# Side-chain replacements in a minibinder against a P-type ATPase protein

The target is the cation-transporting P-type ATPase N-terminal domain-containing protein from Bdelloidea.

Target sequence: MSTPGSSFTVTKEQLAELAESRGRDFRERDRILSSHGEIEGLLRKLRVSNVSQGLNESDKTDLAERRSTFGENRYSRTDLNRQATVLRNGKVQHIPIVELVVGDICPLRIGDRIPGDGLAIESDSLKIDESPLTGETDLVNKPIGDILLADTDVKIGSGKMVVIGVGINSAVGSIDRLFS

Starting binder: PKKIIAYLKDGTIIIFAKDGDEIRIEKYFPDGSVDLYPVKRMTAEQFFKSEALWSIIERNRDRVEVQ

Co-folded model of the target and the binder:
């Protein structure tokens, strides 16, 4: 009868497809992002109505629905003492990294380690050290629309990302899962 | 390396094999079932150089066979 406002119009499989387009094949990433209506369309599908506010920390139903739909930011190697920096209710907050959900907005600054797979929605000369994951020693430019991978490091610039993959659905977690 | 074979204590076998410039991952369970995991986020060369991959393998070293 009703279409509850709680349903997401993008699936974790579609988000994984987008994250898999990471890197040097910008044409594939651009094609996939366009299929969702660009960044703005993807944000709507993720029910992220205002990137300046981030998610509503008090809306525990929304957070639970995100965990149920897209998974928790947890795998066997997860450092349970680590925190993630998120924007919620218009305020920068530090939450346990395992509480990160798809749709969270993460401000990014020099020295930050990326807490989940994300899509760059703001970039001021953002460059990432991806060598922990890829062995590539050159820093990687991350303009708006590019994919950020969990456990890589912000070395230059600043920005924001929307989280699109957590836990076993992130780059690191998906490899770690193979051994469990 | 063209592939890595990881033998887990429960009899599970994980094969990381180069397929052109991509990586193919096959997980063989003791009951005979097989799961396939394509990895398109990085090239095969990047994958085998990955510190994260080698750290995960080290933590799970029942046996690793490289060919």
């Amino acid at each position: 009868m009703s279409t509850p406002g709680s349903s997401f119009t993008v699936t974790k499989e579609q988000l994984a497809e987008l994250a898999e387009s990471r890197g040097r094949d910008f044409r594939e990433r651009d094609r996939i992002l366009s299929s969702h209506g660009e960044i703005e369309g993807l944000l709507r599908k993720l029910r992220v109505s205002n990137v300046s506010q981030g998610l509503n920390e008090s809306d525990k139903t929304d957070l639970a629905e995100r965990r149920s739909t897209f998974g928790e930011n947890r795998y066997s190697r997860t450092d349970l003492n680590r925190q993630a920096t998120v924007l919620r209710n218009g305020k920068v907050q530090h939450i346990p990294i395992v509480e990160l959900v798809v749709g969270d907005i993460c401000p990014l600054r020099i020295g930050d380690r990326i807490p989940g797979d994300g899509l760059a929605i703001e970039s001021d000369s953002l460059k990432i050290d991806e060598s922990p994951l890829t062995g590539e020693t050159d820093l990687v430019n991350k303009p708006i629309g590019d994919i950020l991978l969990a456990d890589t490091d912000v070395k230059i610039g600043s920005g924001k990302m929307v989280v699109i993959g957590v836990g076993i659905n992130s780059a690191v977690g998906s490899i770690d899962r193979l051994f469990s | 390396p063209k592939k890595i074979i990881a033998y887990l204590k429960d009899g599970t076998i994980i094969i990381f094999a180069k397929d052109g410039d991509e990586i193919r991952i096959e997980k063989y369970f003791p009951d005979g079932s097989v799961d396939l995991y394509p990895v398109k986020r990085m090239t095969a060369e990047q994958f085998f150089k990955s510190e994260a991959l080698w750290s995960i393998i080290e933590r799970n070293r029942d046996r690793v066979e490289v060919q």

All structures and outcomes described here are computed predictions, not measurements.

1. Against the target, K27Y with Y37L makes for a worse predicted binder. In the starting design, these strand residues both attend to the target's Leu178: Lys27 hydrogen-bonds to its backbone and Tyr37 rests against it. The variant cannot be placed reliably on the target, so its new contacts are unknown. The start remains the running best.

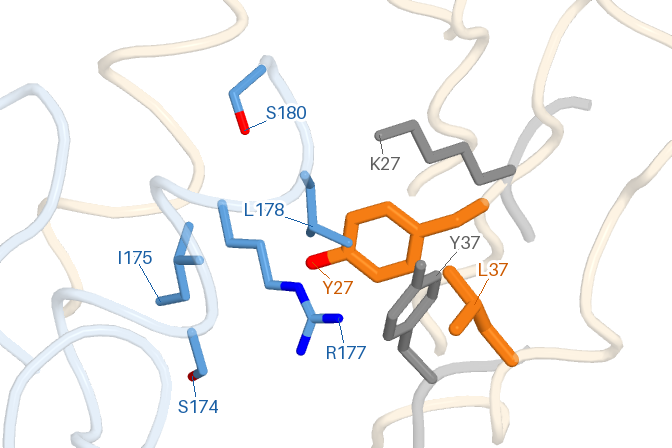
K27Y and Y37L, laid onto the earlier pose near target Ile175, Arg177 and Leu178, with old side chains gray, new ones orange and target residues blue. Each close-up shows one of several predicted models, with close polar atoms joined by dashes; some don't hold up in repeat predictions, and the text doesn't count them.

2. Following L8V, K27H and Y37V, the complex is predicted to be less stable. The binder's Leu8, on the first strand, lies against target Phe179, next to the Leu178 held by the other two. All three replacements shorten a side chain and may leave the strands out of reach, though no dependable pose confirms this.

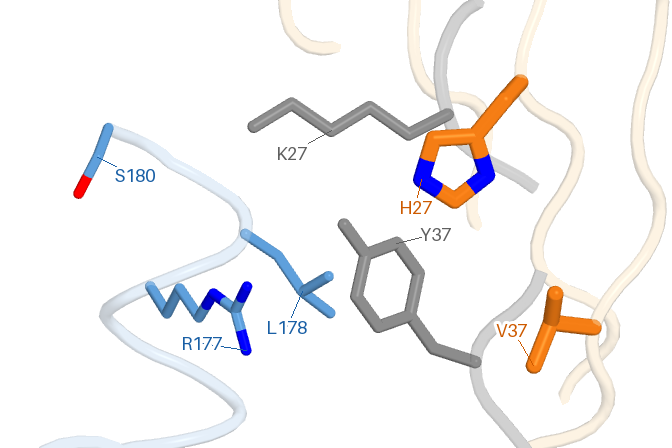
K27H and Y37V beside target Arg177, Leu178 and Ser180.

3. In this design, R41F and A52I are predicted to render the binder far stickier toward the target. The binder's loop residue Arg41 forms salt bridges with target Glu20 and Asp117. Phenylalanine gives these up, keeps the backbone hydrogen bond to target Arg22, and adds contact with Leu149 and Ile175. In the binder's second helix, Ile52 retains alanine's backbone bond to target Pro132 while pressing against Pro132 and Leu133. Burying nonpolar surface appears to outweigh the lost ion pairs. Both replacements are carried forward.

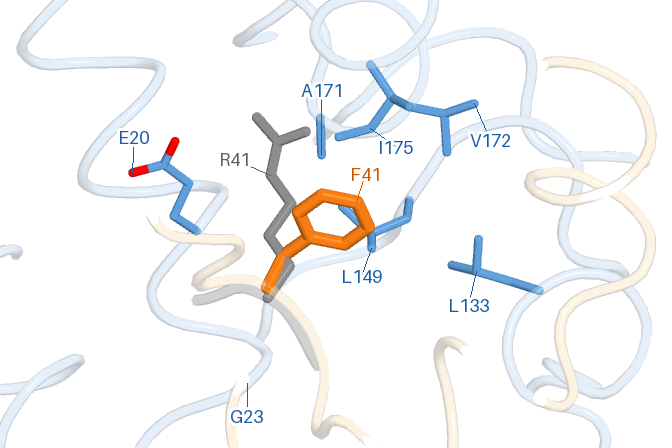
R41F among target Glu20, Leu149, Ala171 and Ile175.

4. Introduce P38A, M42L and L53I, and the result is an improvement in predicted binding. The binder's position 38 has no lasting target contact before or after, loop position 42 stays on target Leu133, and helical position 53 stays on target Ile175. The binder's Ile52 now also reaches target Val172, but the contacts otherwise explain little. All three replacements join the running best.

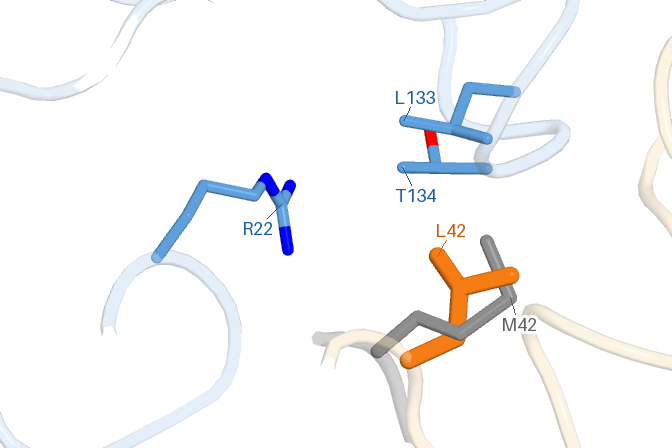
M42L beside target Arg22, Leu133 and Thr134.

5. For the variant with F41R, Q46E and R59E, binding is expected to be weaker than the running best's. The new glutamates, one on each binder helix, pair with target Arg22 and Arg77, and the restored Arg41 pairs with target Asp117. However, position 41 lets go of target Leu149, Val172 and Ile175. Salt bridges, which compete with water, seem a poor exchange for that hydrophobic contact.

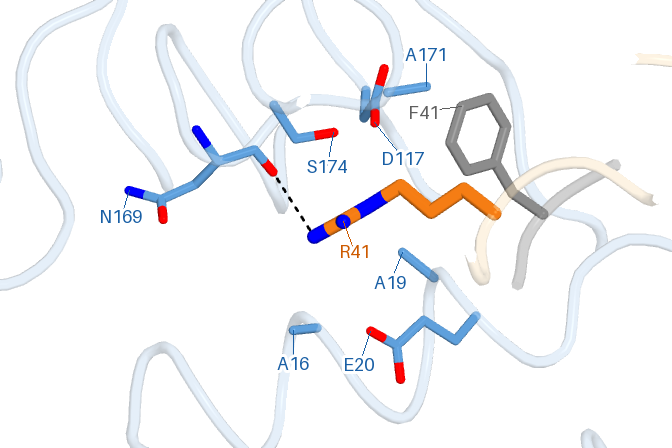
F41R near target Glu20, Asp117 and Asn169.

6. The predicted binding outcome for L8Y and K40Q, compared with the running best, is a large loss. Tyrosine still meets target Phe179, whereas glutamine at loop position 40 only grazes target Glu20, on which lysine rests. Elsewhere, the binder's Phe16 leaves target Leu178, and its Asn60 leaves target Asp176 and Phe179. The bulkier ring may unsettle the packing around Phe179, although its effect cannot be separated from that of K40Q.

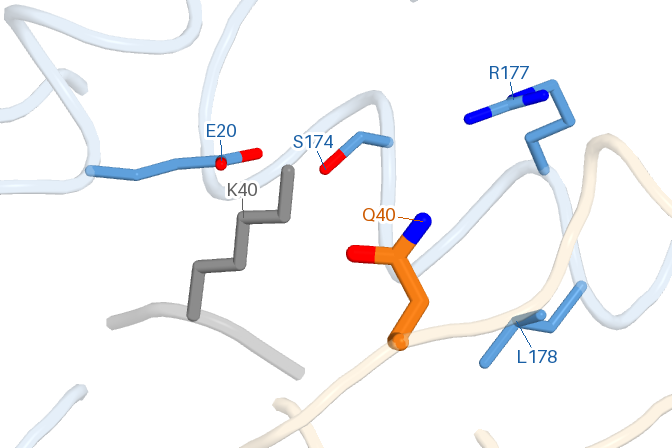
K40Q near target Glu20 and Arg177, with the old binder laid onto the new pose.

7. Against the target, L8W with I52F makes for a much worse binder in the prediction. Trp8 stays on target Phe179, and Phe52 keeps isoleucine's partners while adding target Arg77 and Asp151. The contacts do not account for the decline. The larger rings may touch more surface yet fit it less well.

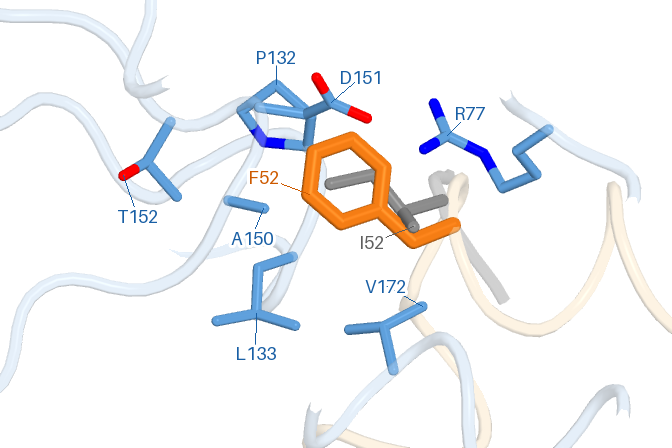
I52F among target Arg77, Pro132, Leu133 and Asp151.

8. Following Y37V, K40A and F41I, the modelled complex is much less stable. Val37 still meets target Leu178, but Ala40 hardly reaches target Glu20. Ile41 holds target Leu149 and Ala171 while missing Val172 and Ile175, both of which phenylalanine covers. This suggests that position 41 needs reach as well as hydrophobicity, though the other replacements may share the cost.

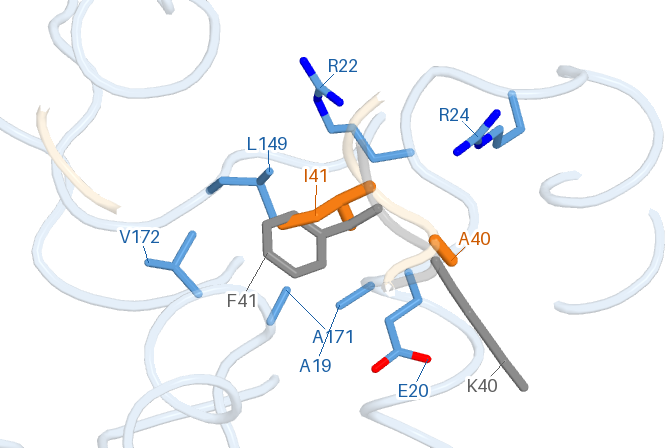
F41I and K40A near target Glu20, Arg22, Leu149 and Ala171.

9. Here, L8R and I14V render the binder stickier toward the target, as modelled. Position 8 moves from target Phe179 to Leu178 and Ser180, and hydrogen-bonds to the Leu178 backbone as the binder's Lys27 ceases to. Arginine plausibly suits this end of a target helix, where backbone carbonyls tend to be exposed. On the second strand, Val14 keeps target Leu178 but releases Phe179, which the binder's Ile4 and Val64 now touch. Both replacements are carried forward.

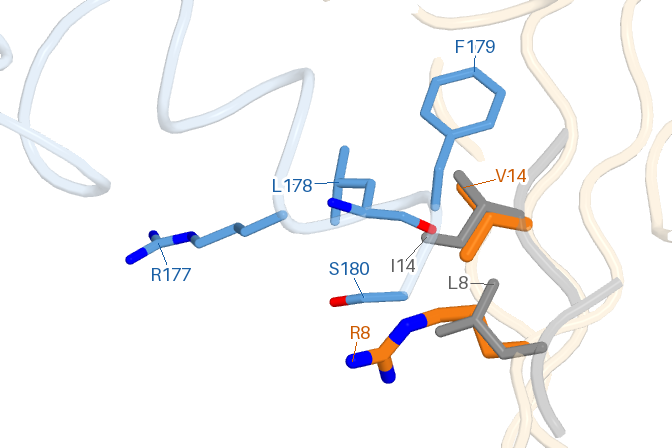
L8R and I14V beside target Leu178, Phe179 and Ser180, with the old binder laid onto the new pose.

10. Introduce I4E and E51R, and predicted binding declines steeply. On the first strand, glutamate abandons isoleucine's contact with target Phe179, as might be expected of a charge facing a nonpolar ring. In the second helix, Arg51 keeps the backbone bond to target Pro132 but no longer nestles against it. The binder's Arg8 also loses target Leu178 and Ser180.

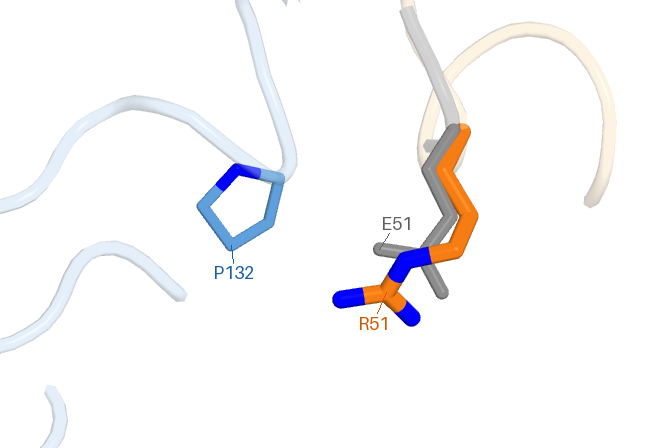
E51R beside target Pro132.

11. For the variant with F16D, F41L and K49I, binding is expected to be far weaker than the running best's. The binder's Phe16, on the second strand, covers target Ile175, Leu178 and Phe179, none of which aspartate holds. Leu41 retains target Ala171 and Ile175 but loses Glu20, Leu133, Leu149 and Val172. Ile49, in the first helix, settles against target Gly135, apparently too little to offset the removal of both rings.

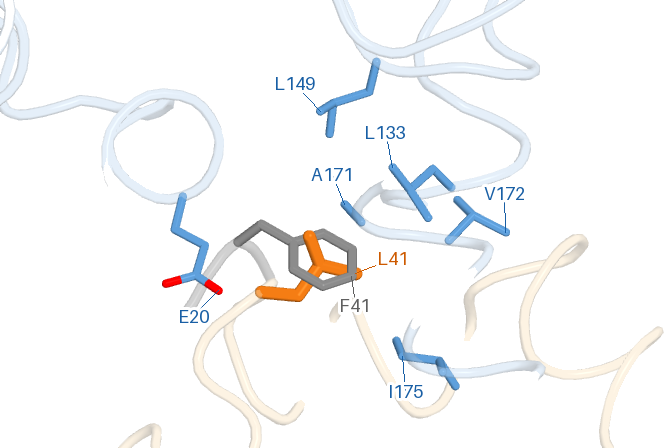
F41L among target Leu133, Leu149, Ala171 and Ile175.

12. The computed binding outcome for R8W and L42R, relative to the running best, is a heavy loss. Tryptophan displaces the arginine bonded to the backbone of target Leu178, while Arg42 brings a charge where leucine lies against target Leu133. Either could be costly, but the variant's placement is too uncertain to tell.

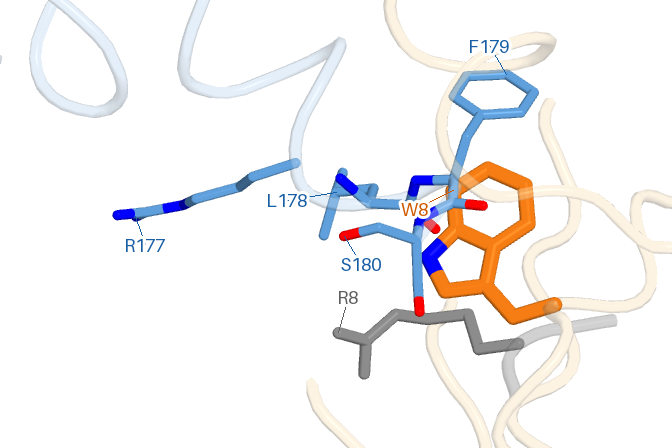
R8W laid onto the earlier pose near target Leu178, Phe179 and Ser180.

13. Against the target, Q46E with I52A makes for a far worse predicted binder. Glu46 trades glutamine's hydrogen bond to target Glu136 for a salt bridge with Arg22. Ala52 only brushes target Arg77, Pro132 and Leu133, and lacks both isoleucine's Val172 contact and its backbone bond to Pro132. Together with design 3, this points to the value of isoleucine here, although neither design changes it alone.

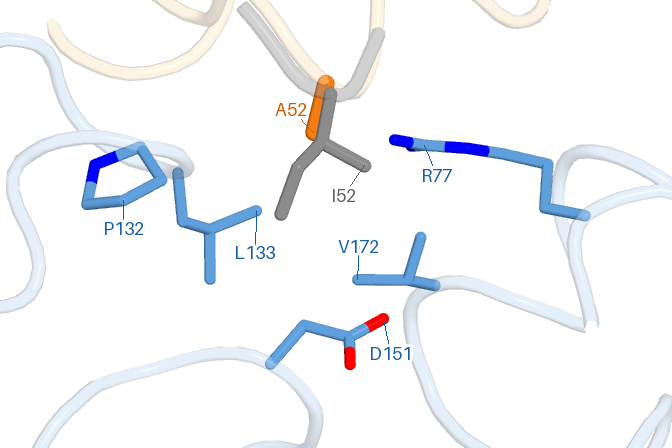
I52A near target Arg77, Pro132, Leu133 and Val172.

14. Following S50D and R59L, the complex is computed to be far less stable. The binder's loop residue Ser50 hydrogen-bonds to the backbone of target Leu133, a bond that aspartate, lacking a donor, does not make. Leu59 still leans on target Arg77 but forfeits arginine's hydrogen bond to Ser76 and salt bridge with Asp176. These polar links seem to matter more than relieving the repulsion between neighbouring arginines.

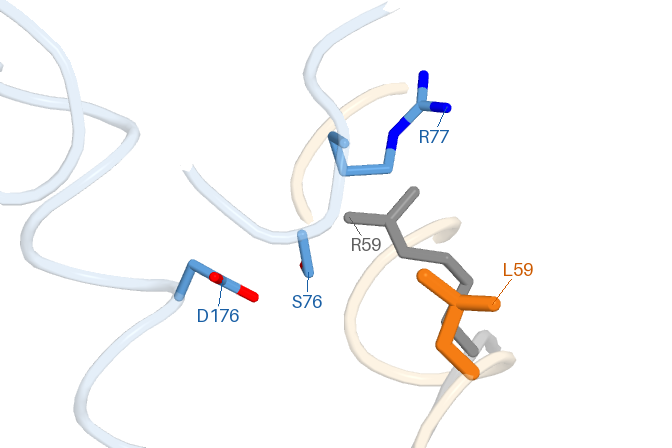
R59L beside target Ser76, Arg77 and Asp176.

15. In this design, R8F, I56H and I57V are predicted to leave the binder much less sticky. Phe8 turns to target Phe179, without arginine's bond to Leu178. In the second helix, His56 hydrogen-bonds to target Asp176 but gives up isoleucine's contact with Arg77 and Phe179, while Val57 stays on Phe179. The binder's Ile4 and Ala6 also lose that ring, suggesting a looser enclosure around it.

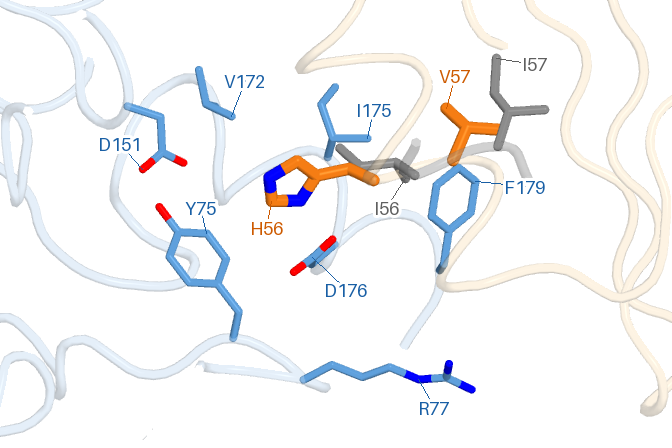
I56H and I57V near target Tyr75, Val172, Asp176 and Phe179.

16. Introduce F16H, I25V and E51D, and what follows is a sharp decline in expected binding. His16 keeps none of phenylalanine's contacts with target Ile175, Leu178 and Phe179, so a smaller, polar ring seems no substitute. On the third strand, Val25 still touches target Leu178, while Asp51 preserves only the backbone bond to target Pro132.

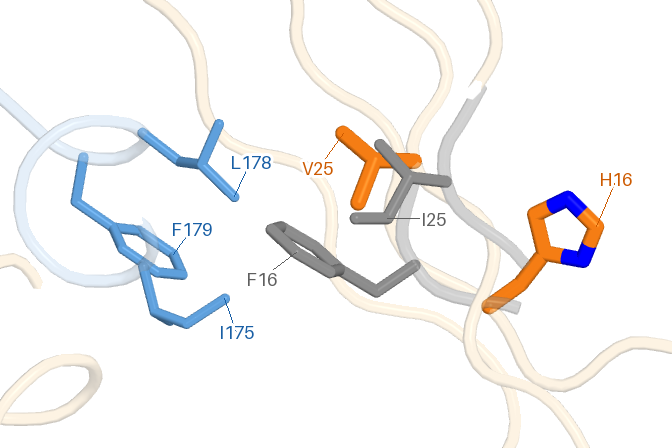
F16H and I25V beside target Ile175, Leu178 and Phe179.

17. For the variant with F41R and Q46E, predicted binding is much weaker than the running best's. The replacements remove the ring seated among target Leu133, Leu149 and Ile175, along with the amide bonded to target Glu136. No trustworthy pose emerges, but the direction agrees with design 5, which includes the same pair.

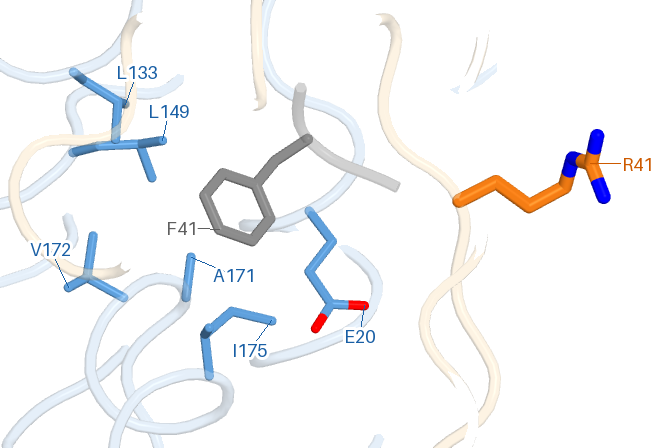
F41R laid onto the earlier pose among target Leu133, Leu149 and Ile175.

18. The modelled binding outcome for R8E and E51K, set against the running best, is a large loss. Both replacements reverse a charge, at positions that meet target Leu178 and Pro132 respectively. Glutamate cannot donate arginine's hydrogen bond to the Leu178 backbone, a possible cause that remains untested because the complex has no reliable predicted arrangement.

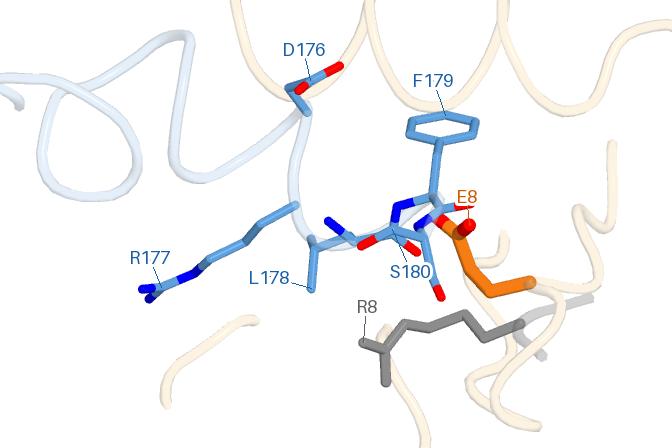
R8E laid onto the earlier pose near target Leu178, Phe179 and Ser180.

The overall best is design 9, which carries L8R, I14V, P38A, R41F, M42L, A52I and L53I. Its interface is modelled with confidence, and it is predicted to bind far better than the start.

Final binder: PKKIIAYRKDGTIVIFAKDGDEIRIEKYFPDGSVDLYAVKFLTAEQFFKSEIIWSIIERNRDRVEVQ

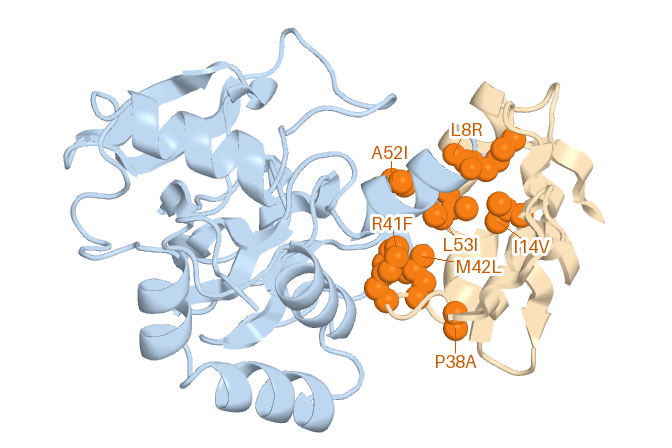
The whole final complex, with the target pale blue, the binder pale orange and side chains that differ from the start as orange spheres.

The predictions favor a binder that covers the target's hydrophobic surface with closely fitted side chains, though each preference is inferred from replacements made in groups. Binder position 41 does best as phenylalanine, spanning target Leu133, Leu149, Ala171, Val172 and Ile175. Position 52 favors isoleucine against target Pro132 and Leu133, with the binder's Leu42 also on Leu133. Position 16 favors phenylalanine across target Ile175, Leu178 and Phe179, while the binder's Ile4, Ile56 and Ile57 help enclose Phe179.

Around this core, the favored polar residues have specific partners: binder Arg8 and Ser50 bond to the backbones of target Leu178 and Leu133, binder Gln46 to target Glu136, and binder Arg59 to target Ser76 and Asp176. The predictions disfavor designs with aromatic or acidic residues at binder position 8, polar ones at 4, 16 or 42, arginine or a smaller aliphatic residue at 41, and alanine or phenylalanine at 52. They also argue against gaining salt bridges at the expense of hydrophobic packing.